# Editing a minibinder against a response regulator

The target is a response regulator: MEHIVYVVDDDHAVRRSVVGLLESAGLNALDFSSAESFLQHRFEDVPSCVILDMQMPTISGFEVADTLKASGREIPIIYLTGYGTIPMSVKAIKGGAYEFLTKPVASNDLIDSISAALKQAEENALHLREQYSLKQRHLSLTPREQQVLQLAISGLLNKQIAAELGVSEITVKVHRRRVMDKMQARSLADLVRAAERLA

The starting minibinder is: MVFPPEPGESPEERLERMEEVRKELIKVLKRLQRKIKRVEKAGDRPFYLEGLQRFYRKAKRLFDAFDKEYQELKASL

Predicted complex (target, then binder):
């Protein structure tokens, strides 16, 4: 399964219509009649987005967004709104929506929004993997190597690092080589960029 | 009409409600712009950047339509 589009709407006819459209476009969909059942779903590790009805009878539209954010998942949310009321649109914008679309939704607008949202979700997954890999490389440094990293990216020369740490310059050169190897950095510039991404 | 009056709402009450929403929209649009600048400078998430820019343009169009109604009502009072 390469992706999942979640459809959350308490209106059975709307859910059936949206799911049918998605399947006809070759997209994998899972539908939910309530925000509660959606939030209890065990999310799979694939690019996903959520089509979410803002006019459900609960305050759950924004609770859904907050709950997903708290779980650390950057799942793009596409809100479906009734006639484009400004207060509802303001709520969607404040909630960090990927998109908001006014009902009735044109099929092309929905499919285009979903396609773009899934590309962003795939990018998010790759970004998280890269950040995790970078974090693991940093954690593989000994405490002394971490000190050498911090002083090197601050611009200190090996002699200055040696003086700061109370060790020989030869010892600093060894630690610096190990830092570069473990961080997979080809240059000081690479190391600085890696450190900025960790901050 | 992008911001219809509520039942029984006076034009003055409607204007006050619009002023609150207008302040919120301006704040959110500014926040979005700052986020777009940060993501653009980082340069490592082009699809996220594209999504933010698309969303900002849509929110800005909504604001412009709303602000037109706000200015017209304000001028009439």
């Amino acid at each position: 399964m390469e992706h999942i589009v979640y459809v959350v709407d308490d209106d059975h006819a709307v859910r059936r219509s949206v799911v049918g459209l998605l399947e006809s476009a070759g997209l994998n969909a899972l539908d939910f009649s309530s925000a509660e059942s959606f939030l209890q779903h065990r999310f799979e590790d694939v690019p996903s987005c959520v089509i979410l009805d803002m006019q459900m009878p609960t305050i759950s539209g924004f609770e859904v967004a907050d709950t997903l954010k708290a779980s650390g998942r950057e799942i793009p949310i596409i809100y479906l709104t009734g006639y484009g009321t400004i207060p509802m649109s303001v709520k969607a914008i404040k909630g960090g929506a990927y998109e908001f679309l006014t009902k009735p939704v044109a099929s092309n607008d929905l499919i285009d929004s979903i396609s773009a949202a899934l590309k962003q979700a795939e990018e998010n997954a790759l970004h998280l993997r890269e950040q995790y890999s970078l974090k693991q490389r940093h954690l593989s440094l000994t405490p002394r190597e971490q000190q050498v990293l911090q002083l090197a990216i601050s611009g200190l020369l090996n002699k200055q690092i040696a003086a700061e740490l109370g060790v020989s310059e030869i010892t600093v050169k060894v630690h610096r080589r190990r830092v570069m190897d473990k961080m997979q950095a080809r240059s000081l510039a690479d190391l600085v960029r890696a450190a900025e991404r960790l901050a | 009409m992008v911001f219809p009056p509520e039942p029984g709402e006076s034009p003055e009450e409607r204007l006050e409600r619009m002023e609150e929403v207008r302040k919120e929209l301006i704040k959110v649009l500014k926040r979005l712009q700052r986020k777009i600048k940060r993501v653009e400078k980082a340069g490592d998430r082009p699809f996220y950047l594209e999504g933010l820019q698309r969303f900002y343009r849509k929110a800005k169009r909504l604001f412009d339509a709303f602000d037109k109604e706000y200015q017209e009502l304000k001028a009439s009072l």

All structures and binding outcomes here come from computation, and none has been measured.

## Round 1

What does F66→L do in the binder's second helix?

It is predicted to be harmless, with no gain either. Leucine rests against target I86 as phenylalanine does, although elsewhere binder V28, R45 and A59 lose touch with target K94, E74 and I93, respectively. The starting design remains the parent, the best design so far, which only a predicted gain replaces.

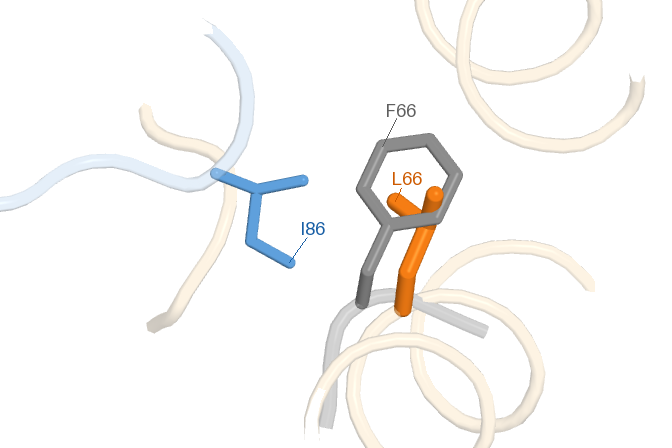
F66→L beside target I86, with the old side chain gray, the new one orange and target residues blue. The close-ups each come from a single predicted structure, whose polar contacts are dashed; the discussion ignores those that don't recur across predictions.

## Round 2

How does R54→F, also in the second helix, fare?

The predicted loss is large. Arginine forms a hydrogen bond with target Y98 and a salt bridge with E99, whereas phenylalanine merely leans on E99. Leaving that carboxylate beside a nonpolar ring is a likely cost.

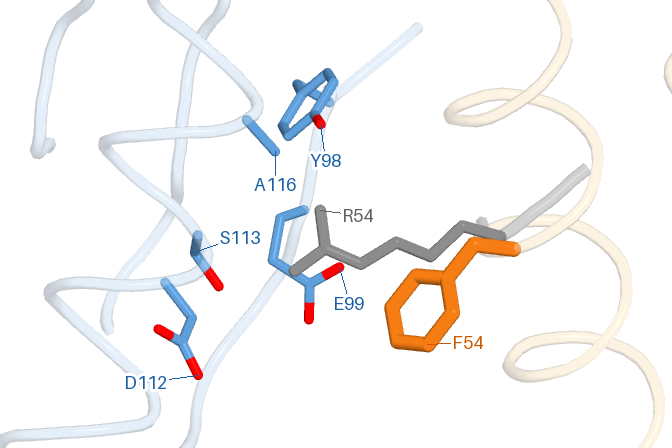
R54→F with target Y98, E99 and S113.

## Round 3

What follows from L25→F in the binder's first helix?

The edit is predicted to be helpful and enters the parent. Leucine touches only target V90, while the ring spans I86, V90 and I93, and binder V28 now reaches V90 too. The larger side chain probably covers this hydrophobic helix face more fully.

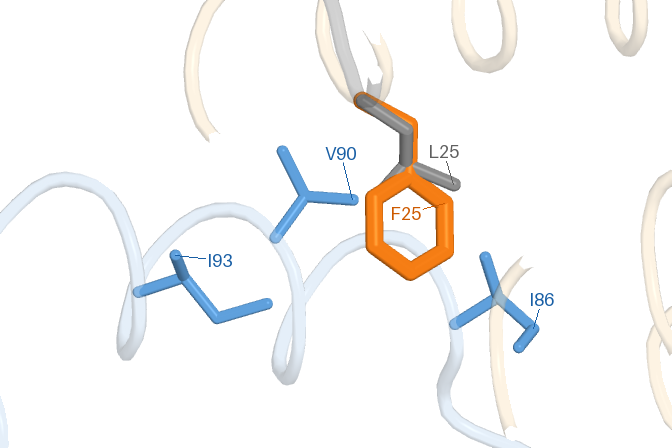
L25→F with target I86, V90 and I93.

## Round 4

Further along that helix, what is the effect of L32→F?

The predicted effect is strongly negative. Leucine only grazes target I93, and phenylalanine settles against it, but binder V28 loses target V90. The ring may make its own contact at the expense of its neighbor's fit.

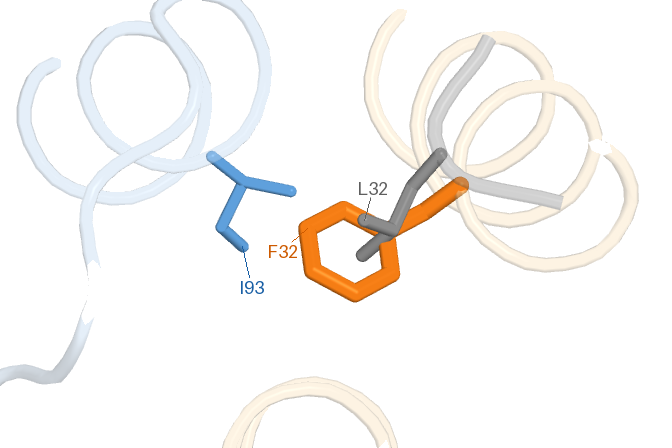
L32→F beside target I93.

## Round 5

What happens with D44→N, in the loop between the binder's helices?

The predicted effect is neutral, so D44 stays. Aspartate's salt bridge to target R197 disappears, and asparagine finds no lasting partner. That bridge may be worth little, or a new hydrogen bond from binder R54 to the backbone of target Y98 may compensate.

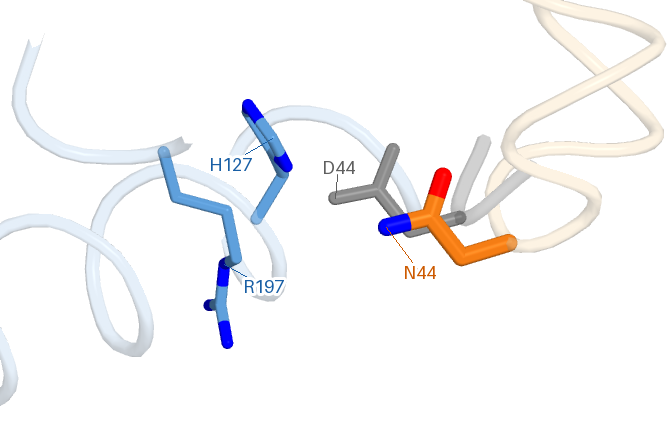
D44→N with target H127 and R197.

## Round 6

How does the design respond to F3→L in its N-terminal loop?

This is a predicted loss. Phenylalanine lies across target I86 and P87, but leucine keeps only P87. The broader ring seems better suited to covering both nonpolar residues.

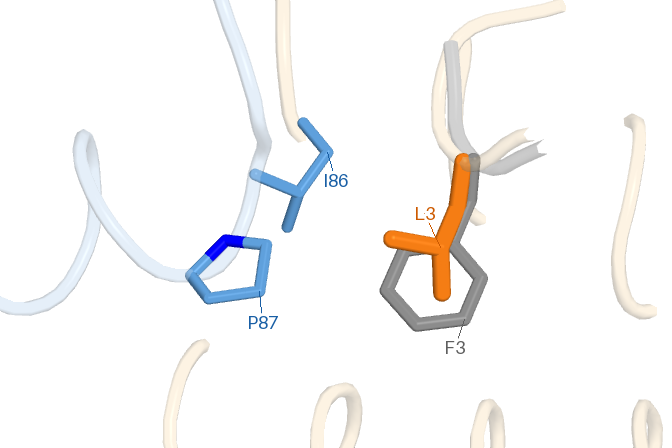
F3→L with target I86 and P87.

## Round 7

What comes of V28→I in the first helix?

It is predicted to be harmful. Both side chains touch target V90, I93 and K94, so the contacts do not explain the result. One possibility is that there is little room for an extra carbon.

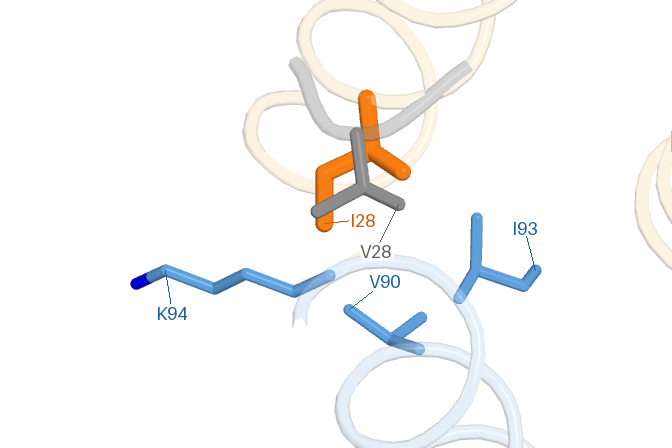
V28→I with target V90, I93 and K94.

## Round 8

What does K58→R do in the second helix?

The predicted effect is negative. Like lysine, arginine lies against target E99 and F100, pairs with the charge of E99 and hydrogen-bonds to the F100 backbone. These unchanged contacts leave the loss unexplained.

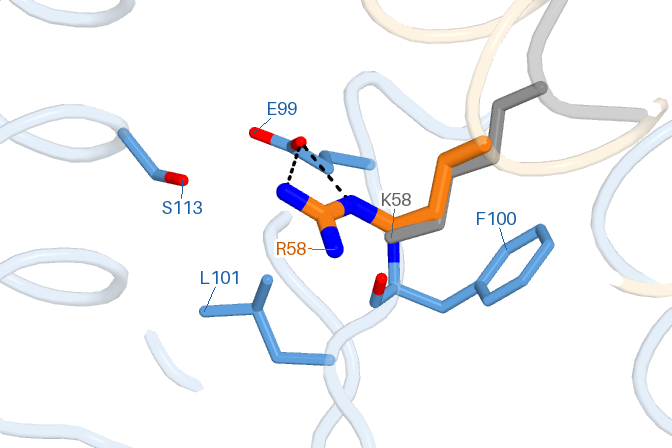
K58→R with target E99, F100, L101 and S113.

## Round 9

Back in the first helix, how does V28→F fare?

A large loss is predicted. Of valine's target partners V90, I93 and K94, the ring retains only I93. Binder R54 gains a hydrogen bond to target S113, but binder E24, F25 and F55 each give up some packing. Together with V28→I, this suggests a site too tight for larger side chains.

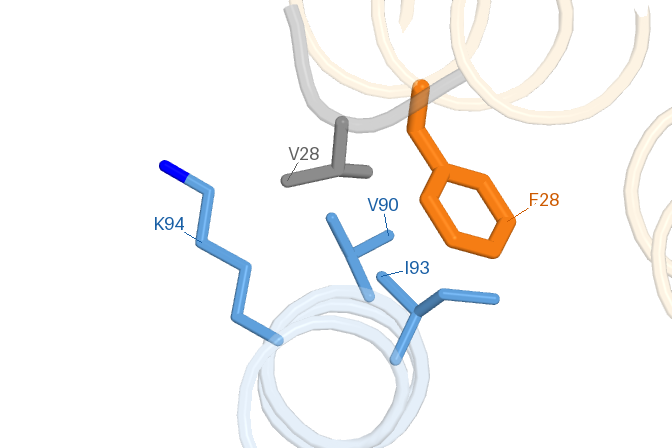
V28→F with target V90, I93 and K94.

## Round 10

What is the result of F47→L, near the start of the second helix?

It brings a predicted gain, and L47 joins F25 in the parent. Leucine preserves the packing against target K119 and E123 and the backbone hydrogen bond to E123. Elsewhere, binder R54 gains a hydrogen bond to the target Y98 backbone, while binder R45 stops resting on E123. The local contacts offer no explanation, though a smaller side chain may let the helix seat better.

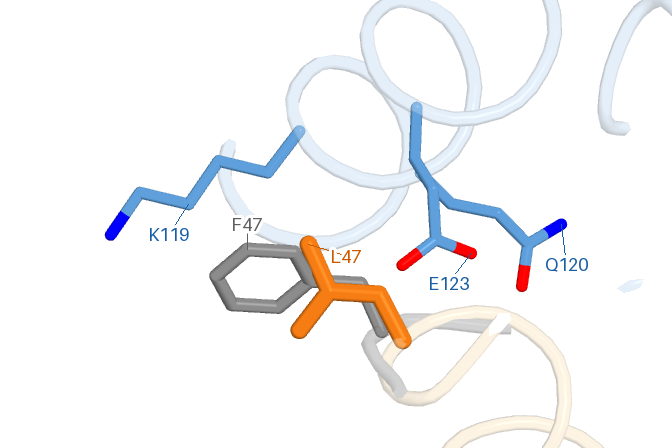
F47→L with target K119, Q120 and E123.

## Round 11

What happens when R31→E reverses a charge in the first helix?

The edit is predicted to be harmless but is not carried forward. Arginine donates a hydrogen bond to the backbone of target K94, and glutamate makes no persistent contact. That bond appears to contribute little.

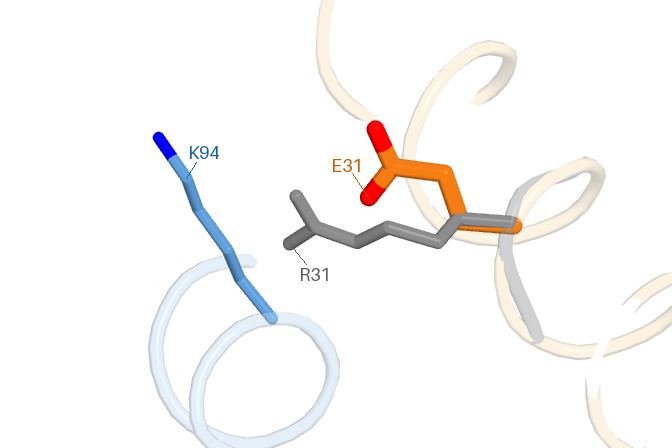
R31→E beside target K94.

## Round 12

What happens when R45→D reverses a charge in the loop between the helices?

It is predicted to be very harmful. Arginine forms a salt bridge with target E74, hydrogen-bonds to N124 and rests against H127. The aspartate variant cannot be placed reliably on the target, so its contacts are unknown. A short acidic side chain would plausibly miss these partners and be repelled by E74.

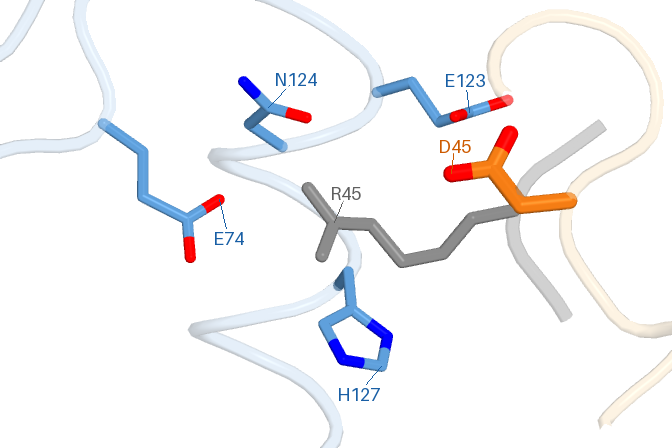
R45→D, overlaid on the parent's pose, with target E74, E123, N124 and H127.

## Round 13

In the middle of the second helix, what does F55→R do?

The predicted effect is roughly neutral, and the parent stands. The ring's packing against target I93, A97, E99 and F100 gives way to contact with G96 and hydrogen bonds to the G96 and A97 backbone. Binder F25, V28 and K58 also shed some packing. The new polar bonds may offset what is lost.

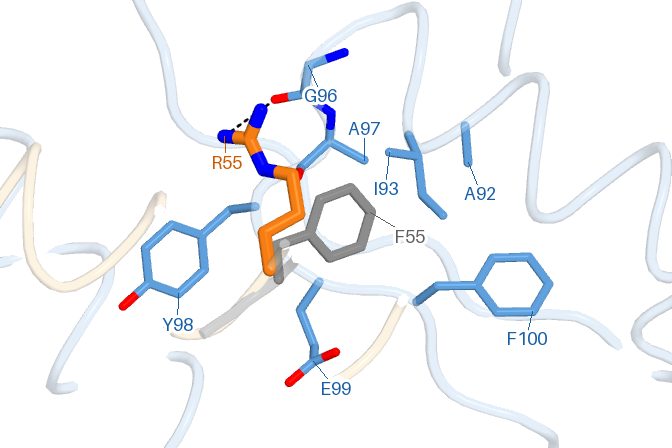
F55→R with target I93, G96, A97, E99 and F100.

## Round 14

How does R45→Y fare in the connecting loop?

The outcome is a large predicted loss. Tyrosine lies against target E123 and H127 and hydrogen-bonds to H127, but the links to E74 and N124 vanish. Taken with R45→D, this points to a need for arginine's positive charge and reach.

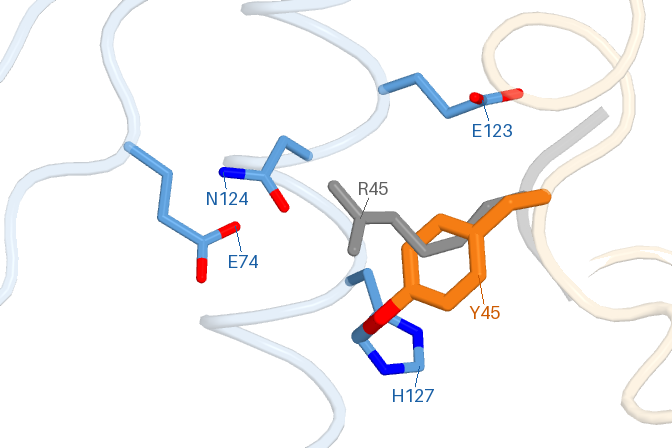
R45→Y with target E74, E123, N124 and H127.

## Round 15

What follows from P7→S in the N-terminal loop?

Essentially no change is predicted, so P7 stays. Neither residue holds a stable contact with the target, which probably explains the indifference.

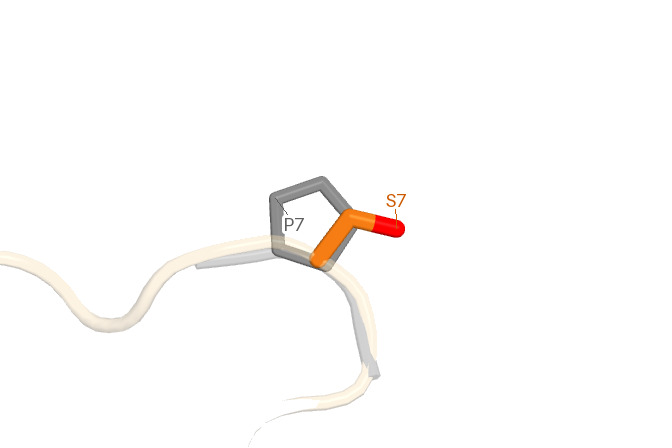
P7→S, with no target residue near enough to draw.

## Round 16

What is the effect of R31→G in the first helix?

It is predicted to be harmless, leaving the parent as it is. Glycine drops the hydrogen bond to the target K94 backbone and adds no lasting contact. As with R31→E, the bond seems dispensable, and even glycine's tendency to weaken helices shows no clear cost.

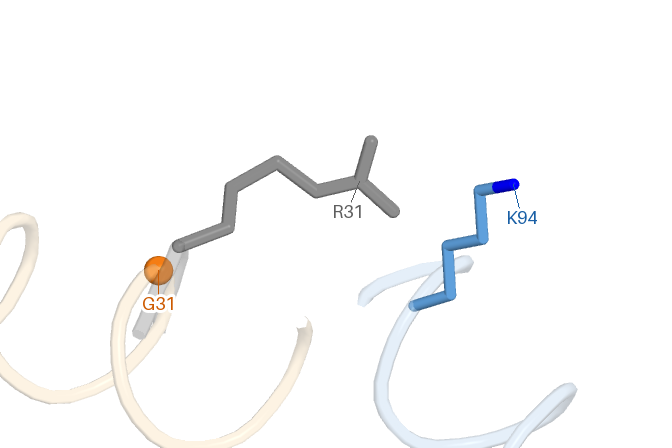
R31→G beside target K94.

## Round 17

What comes of F55→M in the second helix?

The predicted effect is positive, and M55 is kept. Methionine retains target I93, E99 and F100 but lets go of A97, while binder E24 and F25 lose target V90 and I93, respectively. Lost contacts do not readily explain a gain. Since arginine is tolerated here too, the ring seems unnecessary, and a flexible nonpolar chain may fit more comfortably.

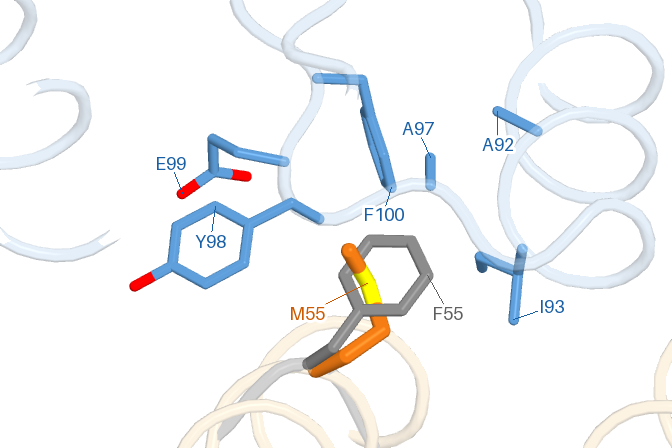
F55→M with target I93, A97, E99 and F100.

## What the target wants

The best design carries L25→F, F47→L and F55→M, a large predicted gain over the start, and its interface is modelled with confidence.

Its sequence is: MVFPPEPGESPEERLERMEEVRKEFIKVLKRLQRKIKRVEKAGDRPLYLEGLQRMYRKAKRLFDAFDKEYQELKASL

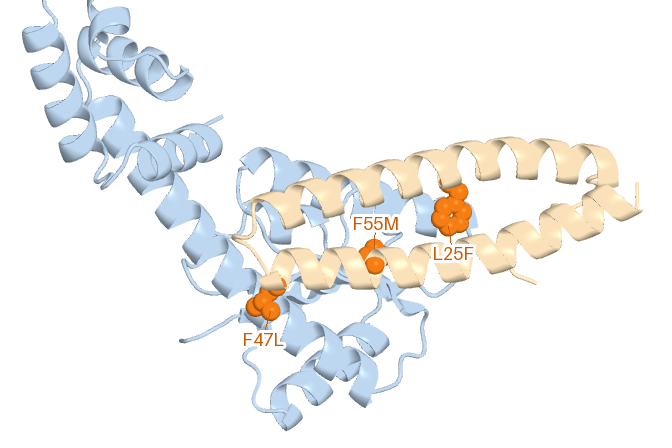
The final complex, with the target pale blue, the binder pale orange and the side chains that differ from the start as orange spheres.

The predictions favor nonpolar cover for target I86, P87, V90 and I93, sized to each binder position: phenylalanine at 3 and 25, a small valine at 28, and methionine at 55. Leucine is preferred over phenylalanine at 32 and at 47, where it meets target K119, Q120 and E123. Either serves at 66.

They also favor positive partners for the target's acidic residues, with binder R45 facing target E74 and binder R54 and K58 facing target E99. Binder positions 7, 31 and 44 tolerate the substitutions tried.

The edits to avoid, by these predictions, are those that remove the charge at 45 or 54, add bulk at 28 or 32, or trade the ring at 3 for leucine. Even V28→I and K58→R, which preserve their contacts, bring predicted losses.